# Side-chain replacements in a minibinder against a Rhodanobacter antitoxin domain

A helical surface that mixes aliphatic side chains with charged ones poses a double problem: a binder must cover the nonpolar patches while leaving nearby charges paired or solvated. The target, an antitoxin Xre/MbcA/ParS-like toxin-binding domain-containing protein from Rhodanobacter, presented such a surface to an 85-residue, three-helix minibinder. All structures and binding effects came from computation rather than measurement.

Target sequence: MRLQARKMKGGIKSKNSAVRKMVVKTVTRRILKPLRHVEALEAVRSGLLPQELNILIERGYARAELVRLVGPRSTIERKLSGSIRLDLQESDRLARLSRIIAKAEAVFGNAEKARHWMERPSSRLPRGESPLSLLDTDGGTQVVTERLLQIEHGIFA

Starting binder: SFEKDAVDEFVEFMEKYVDKIDDEIVRIIDENEDKSAEEIKKKILEFVEKFAEEKQKELAKISLFPHAFKELYKLFVKLYRKELS

Each design was made from, and compared with, the best binder so far, called the template. Residues belong to the binder unless labelled as the target's.

## 1. P66->D, E71->W, L75->F

Loop residue P66 lay against target E52. In helix 3, E71 touched target A43, and L75 covered target L35, E39 and A40. According to the model, these replacements likely diminished binding. The binder could not be placed reliably, but aspartate may have repelled target E52, or the aromatic rings may have crowded the facing helix.

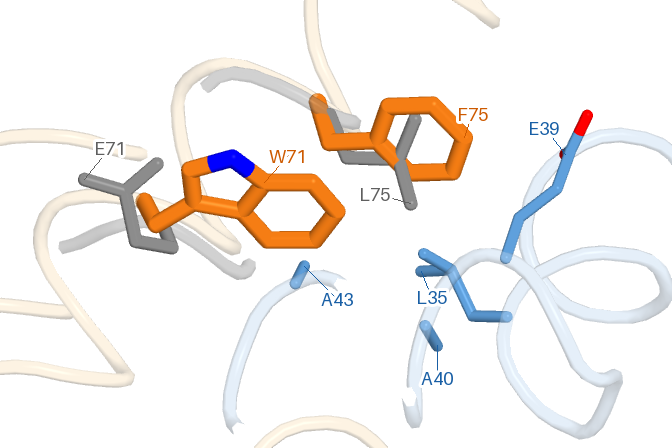
L75->F and E71->W overlaid on the template's pose, with old side chains gray, new ones orange, and target L35, E39, A40 and A43 blue. These views use one predicted model apiece and draw its polar contacts as dashes; only those that persist from model to model count as bonds in the text.

## 2. I25->F, L72->D, L79->I

I25 in helix 1 contacted target V23, while in helix 3, L72 met target A40 and V44 and L79 met target I31. When these replacements were examined, predicted binding was diminished. No dependable pose emerged. Burying a carboxylate against alanine and valine was a plausible cost, although L72->D was not tested alone.

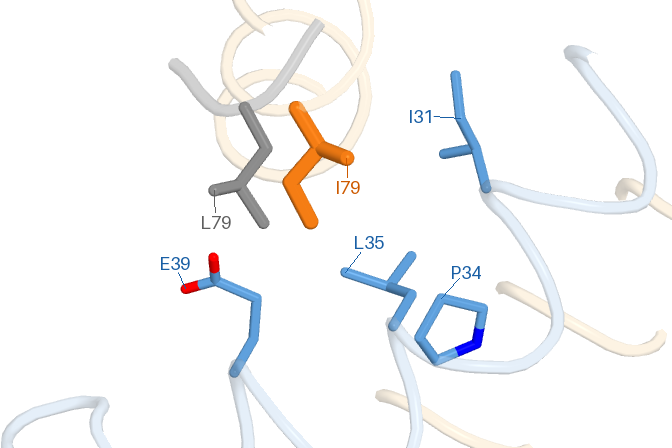
L79->I with target I31, P34, L35 and E39.

## 3. K4->R, D22->V, I29->Q

Along helix 1, K4 grazed target L41, D22 lightly touched target V23, V24 and T28, and I29 rested on target V19 and R20. With these replacements, the complex was expected to form less readily. Its geometry was uncertain, though polar glutamine may have covered target V19 less well than isoleucine.

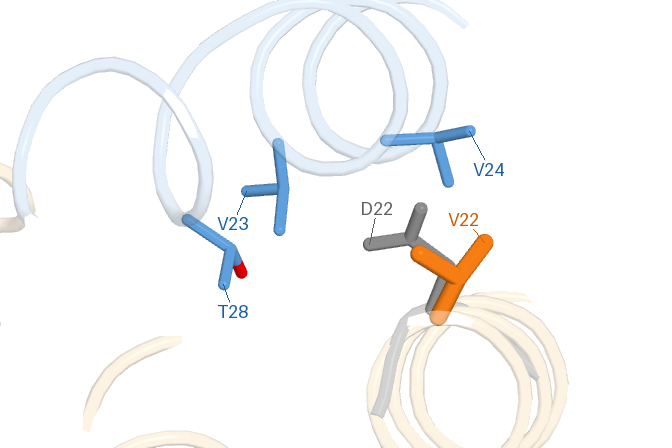
D22->V overlaid on the template's pose, with target V23, V24 and T28.

## 4. A6->L, F65->L, L84->Y

A6 in helix 1 had no steady partner, loop residue F65 lay on target A95, and L84 in helix 3 brushed target M22 and V23. The computed effect was strongly favorable for binding, and this design became the template.

L6 reached target V44, L65 fitted against target E52, A95 and S98, and Y84 skimmed target V27. Nearby, L64 gained target L56 and I101 and exchanged its packing against target S98 for a backbone hydrogen bond, while A68 left target V44. Better nonpolar coverage around L6 and the loop probably helped, but no single replacement could be credited.

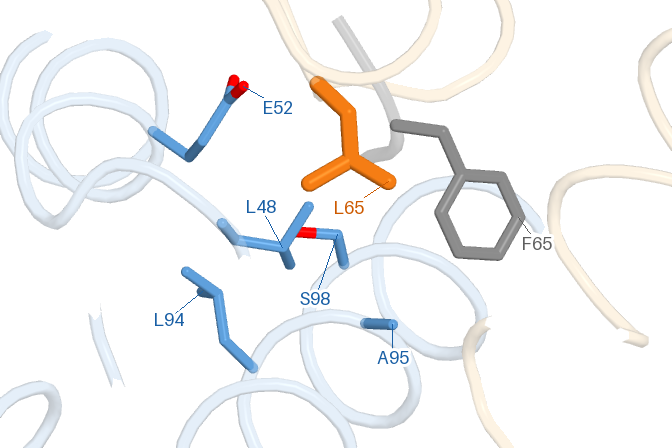
F65->L with the old binder overlaid on the new pose, near target L48, E52, L94, A95 and S98.

## 5. P66->L, K82->R

P66 now sat against target E52 and I55, whereas K82 in helix 3 made no lasting contact. The model indicated that the pair likely diminished binding greatly. It gave no trustworthy pose. Both designs lacking P66 had fared worse, suggesting that its ring held the loop in a suitable shape.

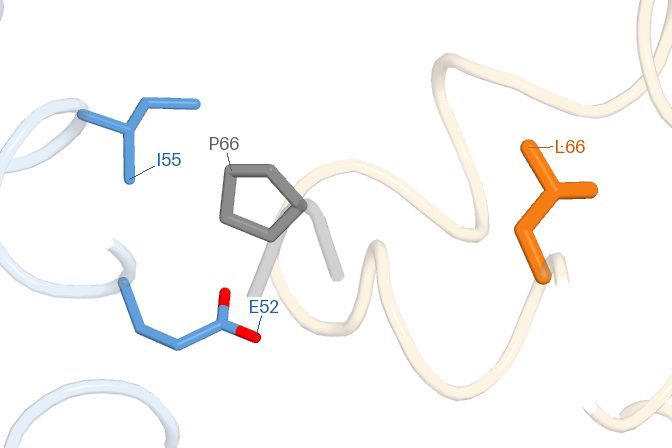
P66->L overlaid on the template's pose, with target E52 and I55.

## 6. D22->A, I62->L

In this template, D22 touched target V24 and K25 and hydrogen-bonded to target T28, while I62 in helix 2 just reached target A102. Modelled binding was sharply diminished by the replacements, and the new contacts were unresolved. Alanine, like the earlier valine, cannot make a side-chain hydrogen bond, which may have mattered beside target T28.

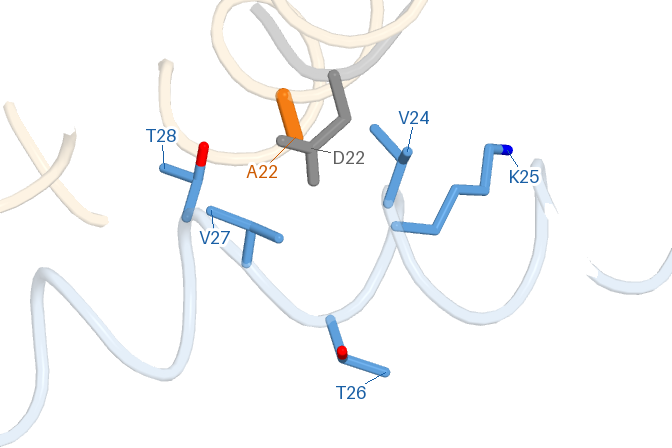
D22->A overlaid on the template's pose, with target V24 through T28.

## 7. I21->D, D23->T, I25->L

In helix 1, I21 grazed target T28, D23 formed a salt bridge with target K25, and I25 leaned on target V24. After these replacements, the complex was predicted to form far less readily. No reliable placement was found. Possible causes included the removed charge pair, a poorer fit at position 25, and a helix destabilized by aspartate in place of isoleucine.

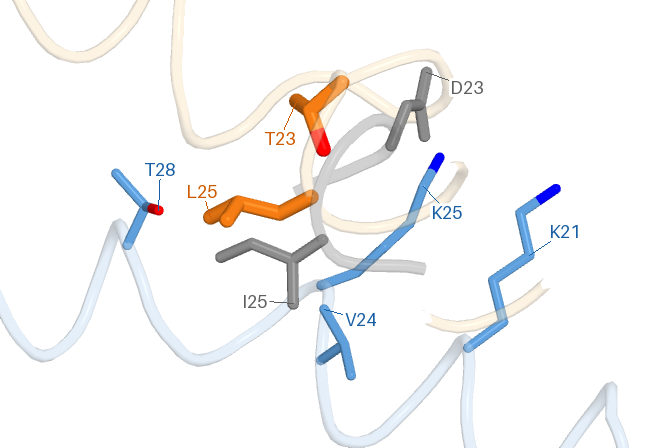
I25->L and D23->T overlaid on the template's pose, with target K21, V24, K25 and T28.

## 8. E33->W, S63->H, L65->V

Among these loop residues, E33 made marginal contact with target R20, as did S63 with target S98 and A102, while L65 nestled against target E52, A95 and S98. The predicted effect was strongly unfavorable for binding. The pose remained uncertain, but the shorter, beta-branched valine may have failed to fill leucine's space, and the two bulky rings may have distorted their loops.

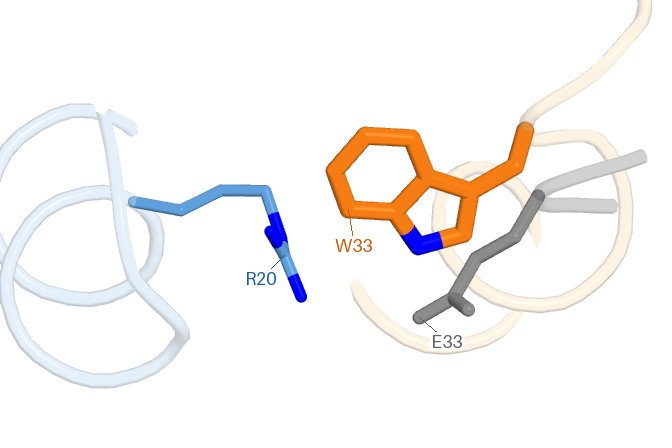
E33->W overlaid on the template's pose, with target R20.

## 9. V11->F, E71->K

V11 in helix 1 contacted target L35 and R36, and E71 lay against target A43. Judging from the model, the replacements likely diminished binding.

F11 met target L32 and R36. K71 hydrogen-bonded to target S46 but brought its positive charge close to target R85. Elsewhere, L64 lost its hydrogen bond to target S98. Repulsion at K71 or the bulk of F11 may have outweighed the gains, which included a salt bridge from E15 to target R29.

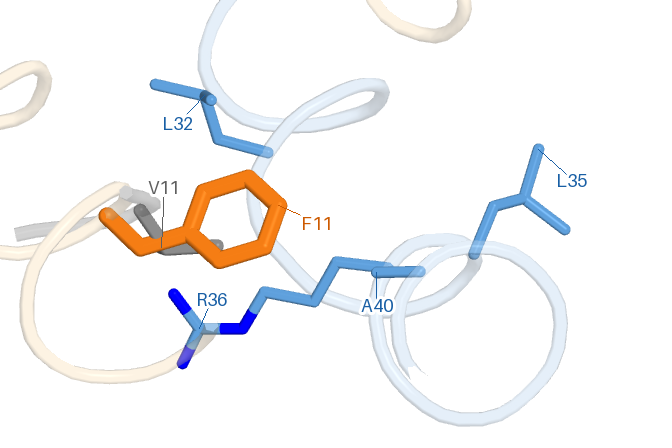
V11->F with target L32, L35, R36 and A40.

## 10. K4->R, L64->P

K4 only brushed target L41. Loop residue L64 touched target I55, L56, I101 and A102 and had a backbone hydrogen bond with target S98. When this pair was examined, predicted binding was enhanced, and both replacements were carried forward.

R4 settled against target L41, and P64 lay on target S98, R99 and A102 without the hydrogen bond. V7 also gained target R36, and H67 gained target Q51. Proline may have stiffened the loop, and arginine may have offered more contact surface. K4->R had also appeared in the poorer design 3, so its own contribution remained unclear.

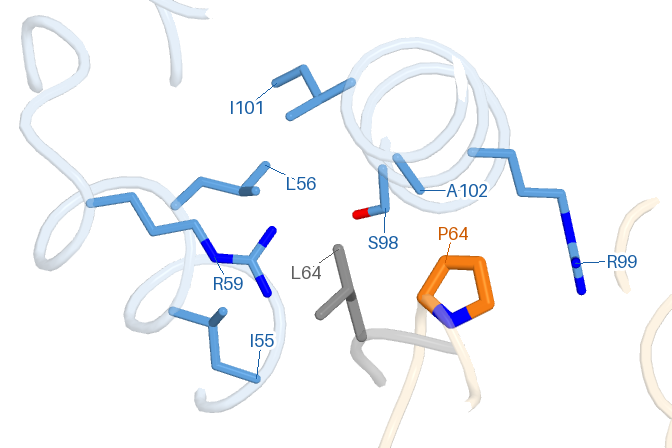
L64->P with target I55, L56, S98, R99, I101 and A102.

## 11. E33->V, Y84->L

E33 made only glancing contact with target K13, as did Y84 with target V27. With both replaced, the complex was expected to form far less readily.

Neither new side chain held a steady contact. Farther away, E3 lost a salt bridge to target R45, V7 left target R36 and V11 left target L35, although F2 gained target V44. The faint local contacts did not explain so large an effect; the binder may have shifted as a whole.

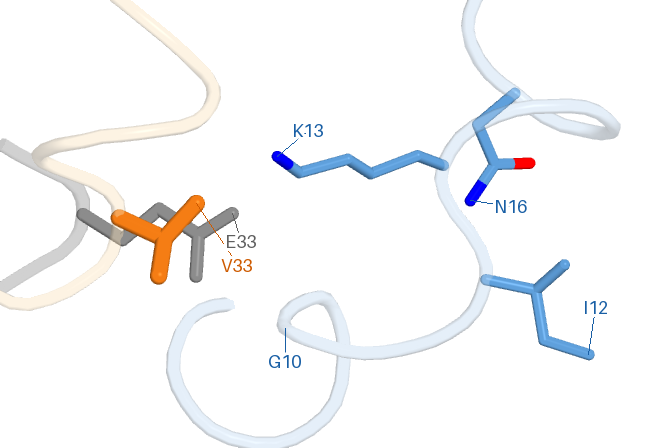
E33->V with target G10, I12, K13 and N16.

## 12. D23->Q, L72->K

D23 paired with target K25, and L72 covered target A40 and V44. The modelled effect was strongly unfavorable for binding, and no credible pose resulted. Designs with either charge at position 72 had now fared worse, consistent with a need for a nonpolar side chain, although the removed salt bridge could also have contributed.

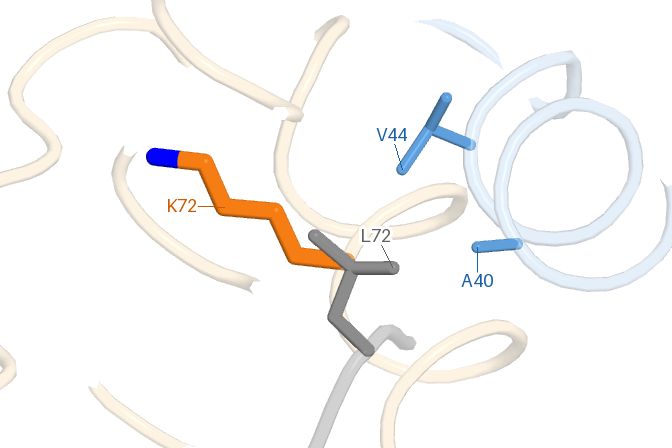
L72->K overlaid on the template's pose, with target A40 and V44.

## 13. D5->Y, V11->A

In helix 1, D5 scarcely reached target R99, and V11 rested on target L35 and R36. By the model's account, these replacements likely enhanced binding, and the design became the template.

Y5 lay against target R99, whereas A11 only grazed target R36. F2 gained target G47, F76 left target I31, and D23 lost its salt bridge to target K25, which therefore seemed dispensable. An aromatic ring suits arginine's flat, cationic group, and alanine may have eased crowding, in keeping with the poorer result for F11. The two effects were not separated.

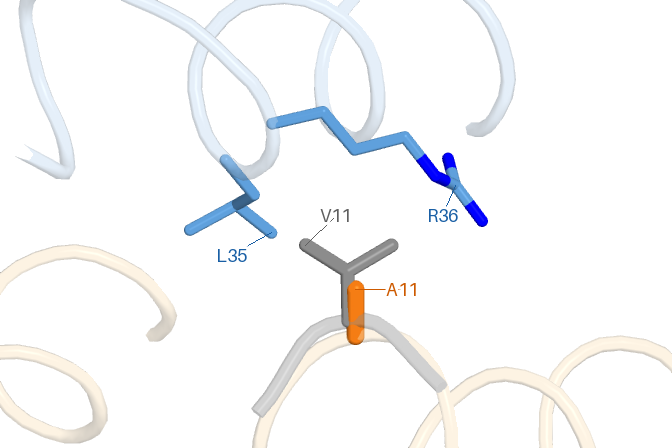
V11->A with target L35 and R36.

## 14. V26->E, H67->Y

V26 in helix 1 touched target K21 and V24. Loop residue H67 lay against target Q51 and E52, with a hydrogen bond to the former and a backbone hydrogen bond to the latter. Computed binding was greatly diminished by the replacements. The complex had no well-defined arrangement. Tyrosine may have been too long to reproduce histidine's fit, and glutamate may have been ill-suited to target V24.

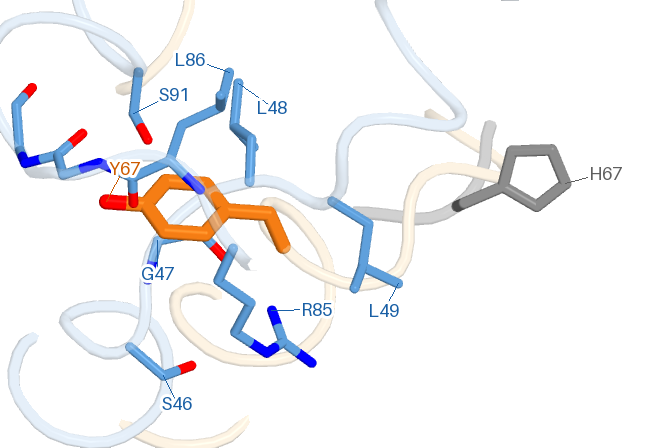
H67->Y overlaid on the template's pose, with target S46 through L49, R85 through L88, and S91.

## 15. A37->W, E83->G

A37 in helix 2 contacted target K13. E83 in helix 3 lay along target V27 and I31 and formed a salt bridge with target R30. With these replacements, the complex was predicted to form about as readily, and the template was retained. W37 found no steady partner, and G83 merely skimmed target V27. The lost contacts may have been worth little, as is common for salt bridges exposed to water.

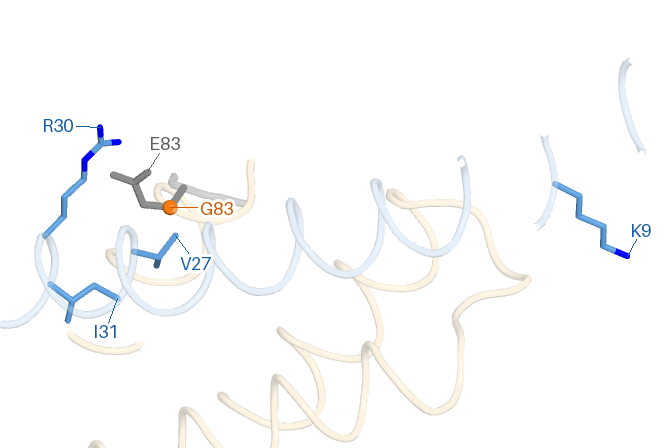
E83->G with target K9, V27, R30 and I31.

## 16. R4->D, V7->L, L79->Y

R4 touched target L41 and hydrogen-bonded to the backbone of target R36. V7 met target R36, A40 and L41, and L79 covered target I31, P34 and L35. The predicted effect was unfavorable for binding.

D4 made no steady contact, L7 traded target R36 for target V44, and Y79 kept leucine's partners while adding a hydrogen bond to target E39. F2, P64 and L65 lost target G47, A102 and S98, respectively. These losses, with that of the arginine, probably outweighed the new bond.

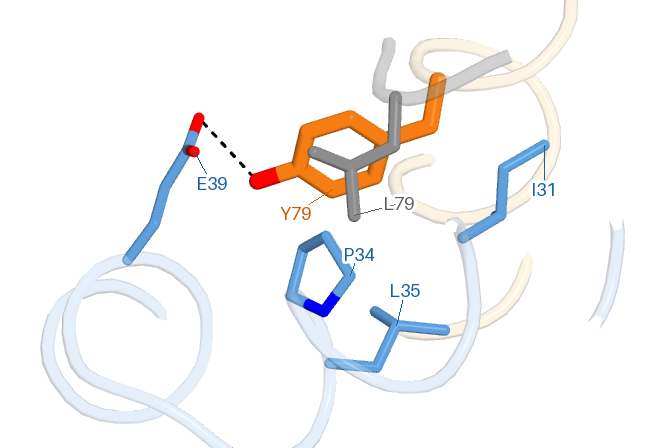
L79->Y with target I31, P34, L35 and E39.

## Final design and interface preferences

Design 13 was the best overall, with predicted binding far better than at the start and a confidently modelled interface. It carried K4->R, D5->Y, A6->L, V11->A, L64->P, F65->L and L84->Y.

Final binder: SFERYLVDEFAEFMEKYVDKIDDEIVRIIDENEDKSAEEIKKKILEFVEKFAEEKQKELAKISPLPHAFKELYKLFVKLYRKEYS

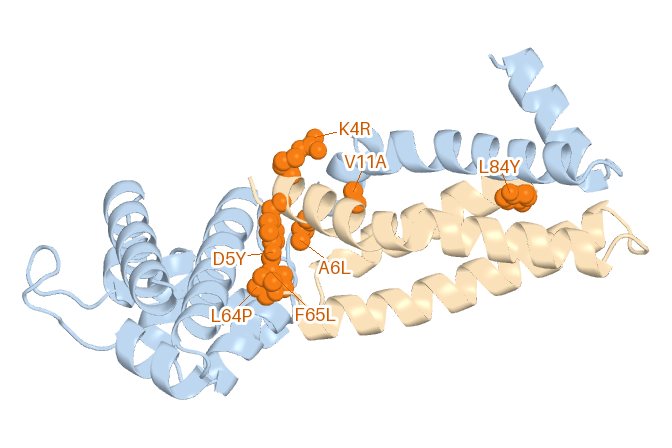
The final complex, with the target pale blue, the binder pale orange, and side chains that differ from the start as orange spheres.

Because replacements came in groups, preferences at single positions were inferred. The predictions favored a nonpolar core in which L6, V7, F10, L72, L75 and L79 covered the target from I31 to V44, with F2 against target L48 and L88. Around it, they favored arginine at position 4, an aromatic ring at 5 beside target R99, a small side chain at 11 and tyrosine at 84. They also favored a proline-containing loop of P64, L65, P66 and H67 against target Q51, E52, I55 and S98, a hydrogen-bond acceptor at 22 for target T28, and aliphatic side chains at 25, 26 and 29.

The salt bridges from D23 and E83 appeared expendable. The predictions disfavored designs that put charge at nonpolar positions 21, 26 or 72, placed lysine near target R85, replaced P66, or introduced larger aromatic side chains at 11, 67 or 75.